# A Nanobody Against a Helical Patch of Ketohydroxyglutarate Aldolase

An arginine projects from a helix of the target, ketohydroxyglutarate aldolase from Azospirillaceae, with small hydrophobic residues beside it and glutamates nearby. A 117-residue nanobody was modelled against this patch. All structures and outcomes here were computed, and none was confirmed by experiment.

Target sequence: MPKITVNVLIADDKMDKFDEVIRACRRAGLQVEQEMPLTGTVTGLIESDVFDSLREIEGVSAVEVSRHIRTPPPIDQIQ

Starting nanobody: QVQLQESGGGLVQAGGSLRLSCAASGSTLSIEVTGWYRQAPGKQRELVAVILRRSTNYADSVKGRFTISRDNAKNTVYLQMDSLRPEDTAVYYCNAFDFGNGGTDYWGQGTQVTVSS

Folding the sequences together gives this model.
């Protein structure tokens, strides 16, 4: 599956564990690109079929997906 | 503290199957993510499969061939590996991420899987 860009929001009551929440996200498959500790957000890449699983991690309050409108892929890449 | 014990590796012909087991002992209540990674000679360790509370995630190279599962009564995570290929040859490591103790990764000792053509 192609990777997509997501923003992961850390819950206010878990801000003291920001690094731990991010490491759990990494083990769940998030490739971290940028950390923004002041806003409690992290941006990264994850496979499009599994990004929802990040919401299962304690300390994650939201996962926002970046979407791109593109021409359809070639037929031989559709699965 | 968590200890992970892997088993089930070995030599198998292409097209064959193996089941890996990872038994966890110790203080496991804070474990959020458990899974399998592998490392072939000269390559970086790569994610194979992980299991969370409700969801699973697989590397694209193993989707449809490998299945991760968990038996909570035995505190054990399994990797069923079917339709094995020579490219699956690697040392397979069990990992558990323990959120509650400051974010600690626990790793098993590794088990060798060798797939002959």
């Amino acid at each position: 599956m192609p990777k997509i860009t997501v923003n992961v929001l850390i819950a206010d009551d878990k801000m003291d564990k920001f690094d731990e929440v991010i490491r759990a996200c990494r083990r769940a498959g998030l490739q971290v690109e940028q950390e923004m500790p002041l806003t409690g957000t992290v941006t990264g890449l994850i496979e499009s079929d599994v990004f929802d699983s990040l919401r299962e991690i304690e300390g994650v309050s939201a996962v926002e997906v970046s979407r791109h409108i593109r021409t359809p892929p070639p037929i031989d890449q559709i699965q | 503290q968590v200890q992970l014990q892997e088993s089930g590796g070995g030599l198998v012909q292409a097209g064959g199957s193996l089941r890996l087991s990872c038994a966890a002992s110790g203080s496991t209540l804070s474990i959020e993510v458990t899974g399998w990674y592998r490392q072939a000679p000269g390559k970086q360790r790569e994610l194979v499969a992980v299991i969370l509370r409700r969801s699973t995630n697989y590397a694209d190279s193993v989707k449809g061939r490998f299945t991760i599962s968990r038996d909570n009564a035995k505190n054990t995570v399994y990797l069923q590996m079917d339709s094995l290929r020579p490219e699956d040859t690697a040392v397979y490591y069990c990992n558990a991420f323990d959120f509650g103790n400051g974010g600690t990764d626990y790793w098993g000792q590794g088990t060798q899987v060798t797939v002959s053509s």

Numbering runs sequentially along each chain, with no antibody scheme. Every mutation is in the binder, and the baseline is the best design so far.

## CDR2 and the flanking loops

The first trial was L52S/R54N. Binder Leu52 had rested on target Ala28, Glu56 and Ile57, while binder Arg54 lay against Glu56 and made a backbone hydrogen bond to it. The pair greatly impaired predicted binding. No reliable pose emerged, perhaps because serine was too small and polar to replace the leucine.

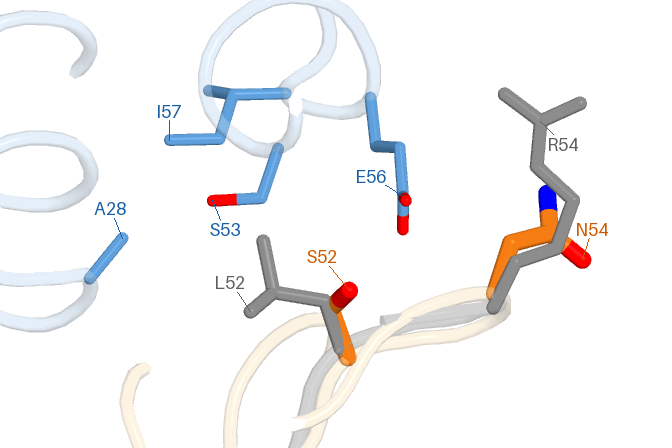
L52S/R54N overlaid on the earlier pose near target Ala28, Ser53, Glu56 and Ile57, with old side chains gray, new ones orange and target residues blue. Here and below, any dashes link polar atoms that lie close in one sampled model; the text follows the consensus of the predictions, so the two can differ.

In V50M/R54Y/T56V/G102W, binder Val50 had touched target Ala28, and Thr56 had grazed the target's own Val50. Binder Arg54 and Gly102 had made backbone hydrogen bonds to target Glu56 and Arg23, respectively. Predicted binding strength shrank sharply. The placement was uncertain, though the added bulk may have crowded the interface.

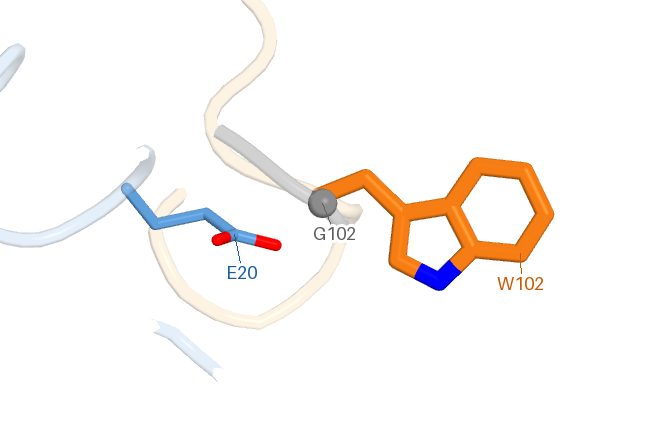
G102W beside target Glu20.

N57L/G102Q altered Gly102 again, along with binder Asn57, which had hydrogen-bonded to the backbone of target Ala28 and touched target Val50. Modelled in complex, the variant seemed a weaker binder. Its pose was unresolved, but a leucine side chain could not have supplied asparagine's hydrogen bond.

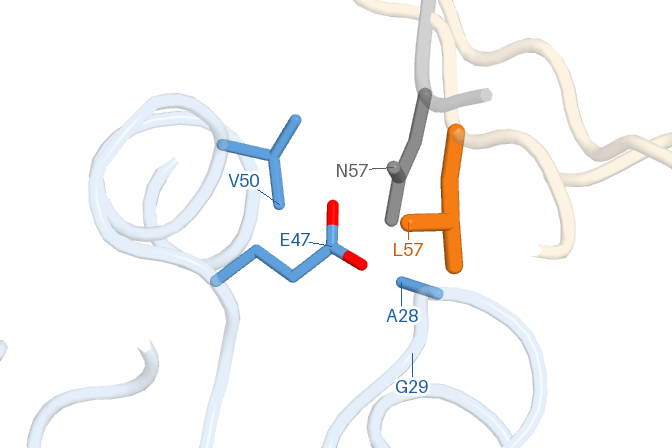
N57L among target Ala28, Gly29, Glu47 and Val50.

E32Y/N57S/F99Y/D105T reached all three loops. Besides Asn57, it replaced Glu32, hydrogen-bonded to the backbone of target Glu58; Phe99, lying on target Lys17, Glu20 and Val21; and Asp105, salt-bridged to target Arg27. This design was predicted to bind far more weakly than the baseline. No dependable complex formed, and losing several polar links together was a plausible cause.

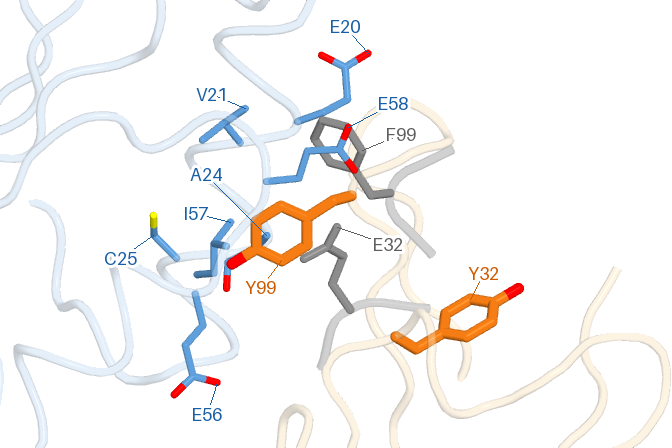
F99Y and E32Y overlaid on the earlier pose near target Glu20, Val21, Ala24 and Glu58.

L52P changed only the leucine covering target Ala28, Glu56 and Ile57. Predicted binding was steeply down, and the model found no settled pose. Proline offers less hydrophobic reach and constrains the backbone, so it may have both uncovered the patch and distorted CDR2.

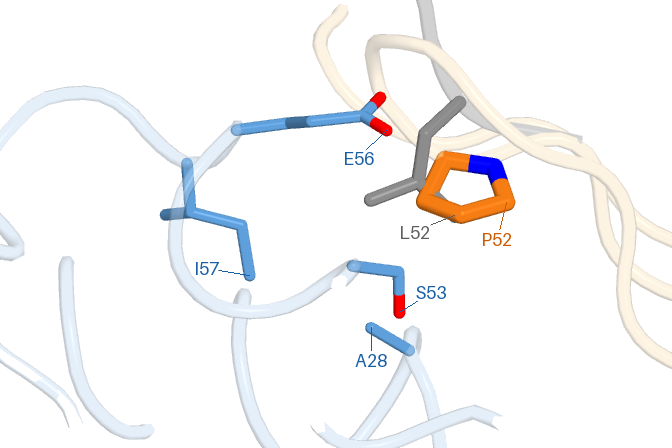
L52P overlaid on the earlier pose beside target Ala28, Ser53, Glu56 and Ile57.

## The helix face and its edges

E32I/G103Y replaced the binder's glutamate beside target Glu58 and a glycine whose backbone had hydrogen-bonded to target Arg23. The sequence was predicted to bind much more loosely. No trustworthy contacts were available, but isoleucine lacks a polar tip, and tyrosine may have strained the glycine-rich CDR3.

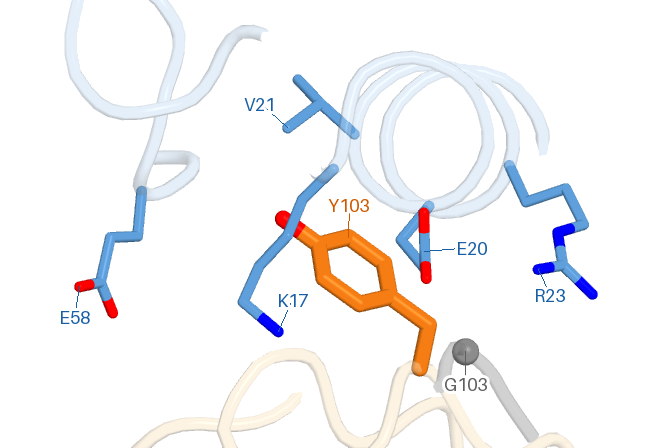
G103Y overlaid on the earlier pose near target Lys17, Glu20, Val21 and Arg23.

S55H/N57T/F97K/G103D revisited Asn57 and Gly103. It also replaced Ser55, which had touched target Ser53 and hydrogen-bonded to target Glu56, and Phe97, which had covered target Arg23, Ala24 and Arg27. The combination severely impaired predicted binding. The pose was unreliable; one possible liability was a lysine facing two arginines.

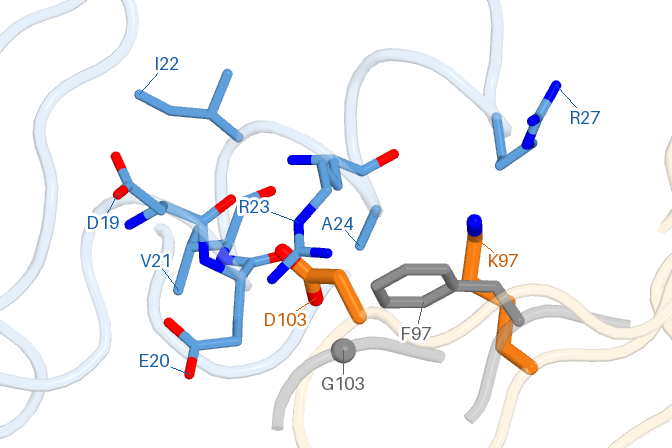
F97K and G103D overlaid on the earlier pose near target Glu20, Arg23, Ala24 and Arg27.

In R53K/N57S/Y58I/G103D, binder Arg53 had made a backbone hydrogen bond to target Glu56, and Tyr58 had brushed target Glu47. Asn57 and Gly103 had bonded to target Ala28 and Arg23. Computed binding strength fell a long way. Without a clear pose, the loss could not be assigned to any one mutation.

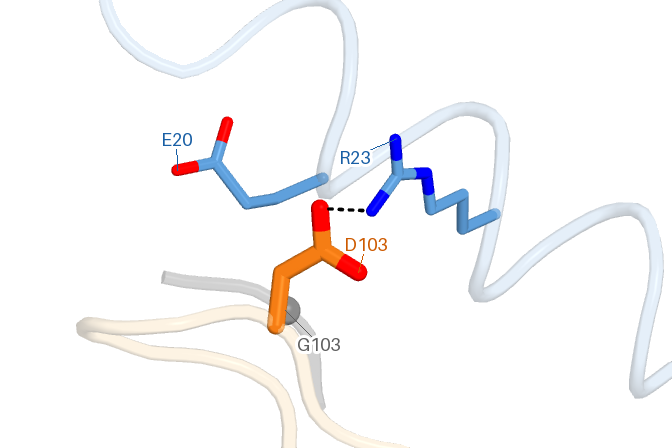
G103D near target Glu20 and Arg23.

E32Y/N57G replaced the binder's hydrogen-bond partners for the backbones of target Glu58 and Ala28. The modelled variant appeared a much weaker binder. It had no convincing placement, and the loss of those two polar side chains may have been responsible.

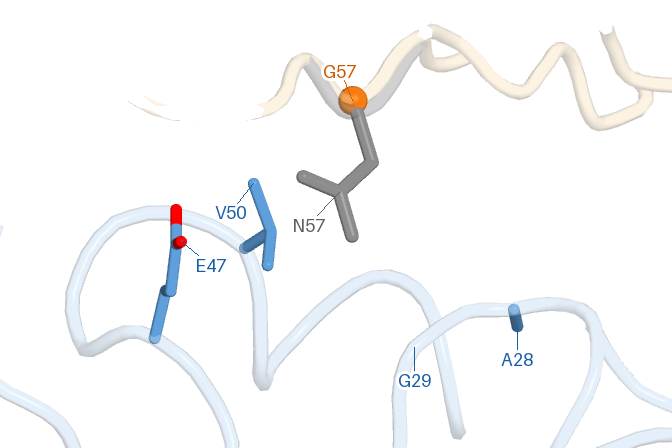
N57G overlaid on the earlier pose near target Ala28, Gly29, Glu47 and Val50.

## The middle of CDR3

G100E added a negative charge where the binder had made no steady contact. This design was predicted to bind about as strongly as the baseline, which stayed in place. Glu100 found no lasting partner either, probably explaining the indifference, although binder Tyr37 gained a hydrogen bond to the backbone of target Arg27.

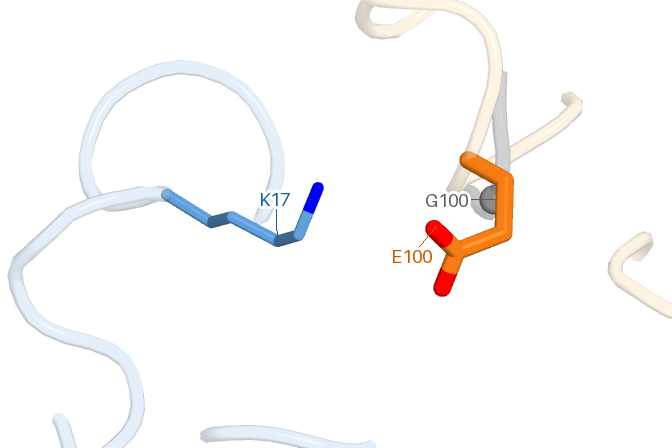
G100E near target Lys17.

F99L replaced the ring lying on target Lys17, Glu20 and Val21. Predicted binding was up, and the variant became the baseline. Leu99 kept Glu20 and Val21 but touched target Glu58 in place of Lys17. Binder Val33 reached target Ala28, while Gly102 lost its bond to target Arg23. The smaller, branched side chain may have let the binder settle closer to the helix.

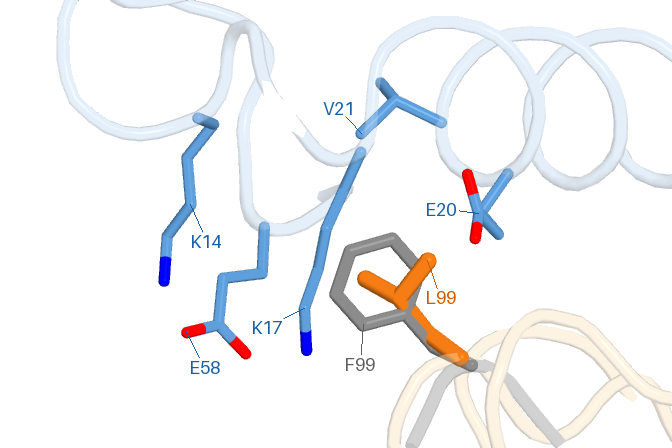
F99L among target Lys17, Glu20, Val21 and Glu58.

## CDR1, CDR2 and CDR3 around the helix

L29S/E32N/V33I/L99F restored the phenylalanine and altered CDR1. There, Leu29 had lacked steady contacts, Glu32 had bonded to target Glu58, and Val33 had touched target Arg27 and Ala28. The sequence bound far more loosely in the prediction. Ile33 traded Ala28 for target Ala24, Phe99 regained target Lys17, and binder Tyr37 left Arg27. Ser29 made no lasting contact, and neither did Asn32, which was perhaps too short to reach Glu58.

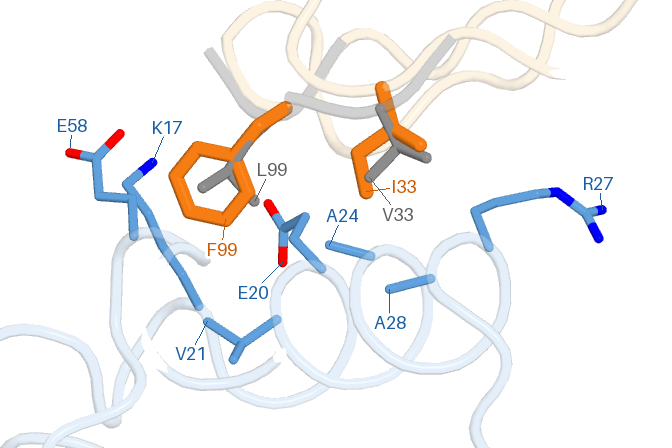
L99F and V33I near target Lys17, Val21, Ala24, Arg27, Ala28 and Glu58.

S55G/G100E removed the serine that had met target Ser53 and Glu56, and again charged the unengaged position 100. Together they greatly impaired predicted binding, leaving no credible pose. G100E alone had been neutral on the earlier baseline, so suspicion fell on the lost hydroxyl or on the combination.

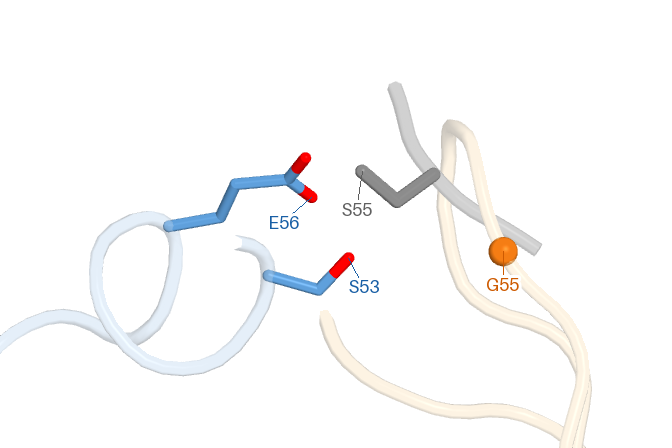
S55G beside target Ser53 and Glu56.

L52E/S55T/N57D/D105P replaced three CDR2 residues that had together met target Ala28, Val50, Ser53, Glu56 and Ile57. It also removed Asp105, by then salt-bridged to both target Arg23 and Arg27. Predicted binding strength shrank drastically. The pose was uncertain, but new acids near target Glu56 and the loss of one beside the arginines were both likely to be unfavorable.

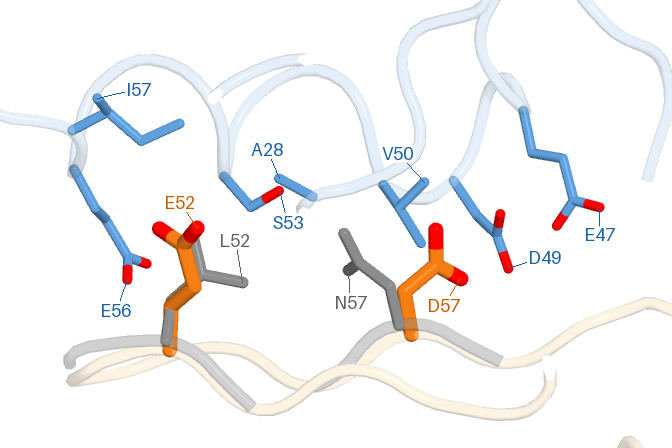
L52E and N57D overlaid on the earlier pose near target Ala28, Glu47, Asp49, Glu56 and Ile57.

E32Q/V33L/S55G/G100E joined an earlier pair to two CDR1 mutations. Binder Glu32 had held the backbone of target Glu58 despite their like charges, and Val33 had rested on target Arg27 and Ala28. In the modelled complex the variant seemed a stronger binder, and all four mutations entered the baseline.

Gln32 kept the hydrogen bond without the charge, and Leu33 lay on target Ala24 and Arg27. Gly55 retained a backbone bond to target Glu56, while Glu100 formed a salt bridge with target Lys17 but sat near Glu58. Binder Leu47 came against Arg27, and binder Val50 and the Asn57 hydrogen bond shifted there from Ala28, as Tyr37 withdrew. Since S55G/G100E had fared badly on the same baseline, the CDR1 pair made the difference, possibly by easing charge crowding around Glu58 and improving the packing.

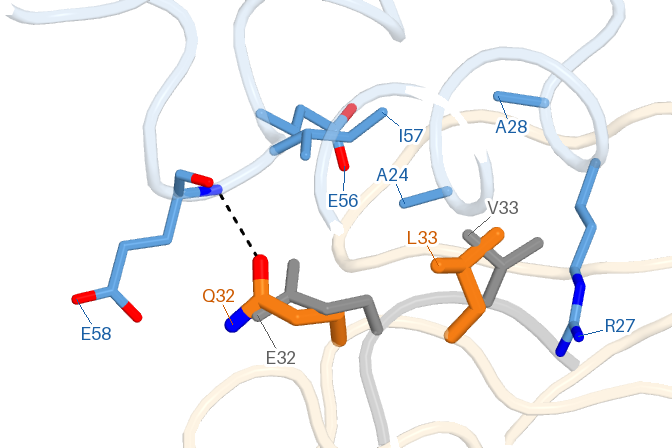
E32Q and V33L near target Ala24, Arg27, Ala28 and Glu58.

S30G/F97Y changed a serine without steady contacts and the ring covering target Arg23, Ala24 and Arg27. This design was predicted to bind more strongly than the baseline, and it was kept. Tyr97 preserved the packing and added a hydrogen bond to the backbone of target Glu20, while Gly30 remained unengaged. Binder Gln32 gained a further bond to target Glu58, and Leu33 and Leu52 reached target Ala28 and Ser53, respectively. Binder Glu100 no longer crowded Glu58, though Asp105 lost target Arg23. The new hydroxyl was a plausible contributor, but neither mutation was tested alone.

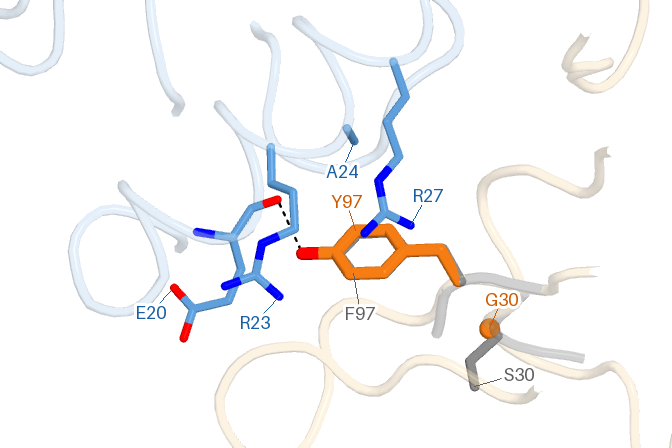
F97Y and S30G, with target Glu20, Arg23, Ala24 and Arg27.

## The whole interface

The best design carried S30G/E32Q/V33L/S55G/F97Y/F99L/G100E. It had a confidently modelled interface and was predicted to bind far better than the start.

Final nanobody: QVQLQESGGGLVQAGGSLRLSCAASGSTLGIQLTGWYRQAPGKQRELVAVILRRGTNYADSVKGRFTISRDNAKNTVYLQMDSLRPEDTAVYYCNAYDLENGGTDYWGQGTQVTVSS

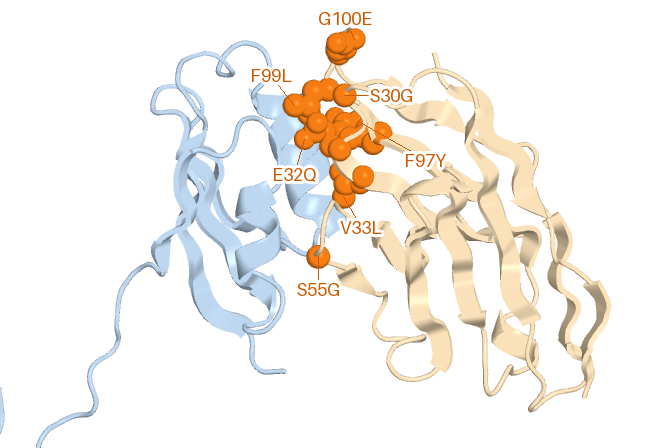
The final complex, with the target pale blue, the binder pale orange and side chains that differ from the start shown as orange spheres.

The predictions favored surrounding target Arg27 with binder Leu33, Leu47 and Tyr97 for packing, Tyr37 and Asn57 for hydrogen bonds, and Asp105 for a salt bridge. They also favored hydrophobic cover along the helix: Leu52 over target Ala28 and Ile57, a ring at binder position 97 over target Ala24, and leucine rather than phenylalanine at 99 over target Val21.

At the acidic edge, the preferred arrangement was a neutral, long-reaching glutamine at binder position 32 against target Glu58, with the backbone of binder residues 53 to 55 holding target Glu56. Gly55 with Glu100 was favored only alongside Gln32 and Leu33, and Glu100 had no steady contact in the final model.

The predictions argued most directly against proline at binder position 52. Designs with polar residues there, replacements for Asn57 or Asp105, or side chains at Gly102 or Gly103 also fared poorly, although those changes always came with others.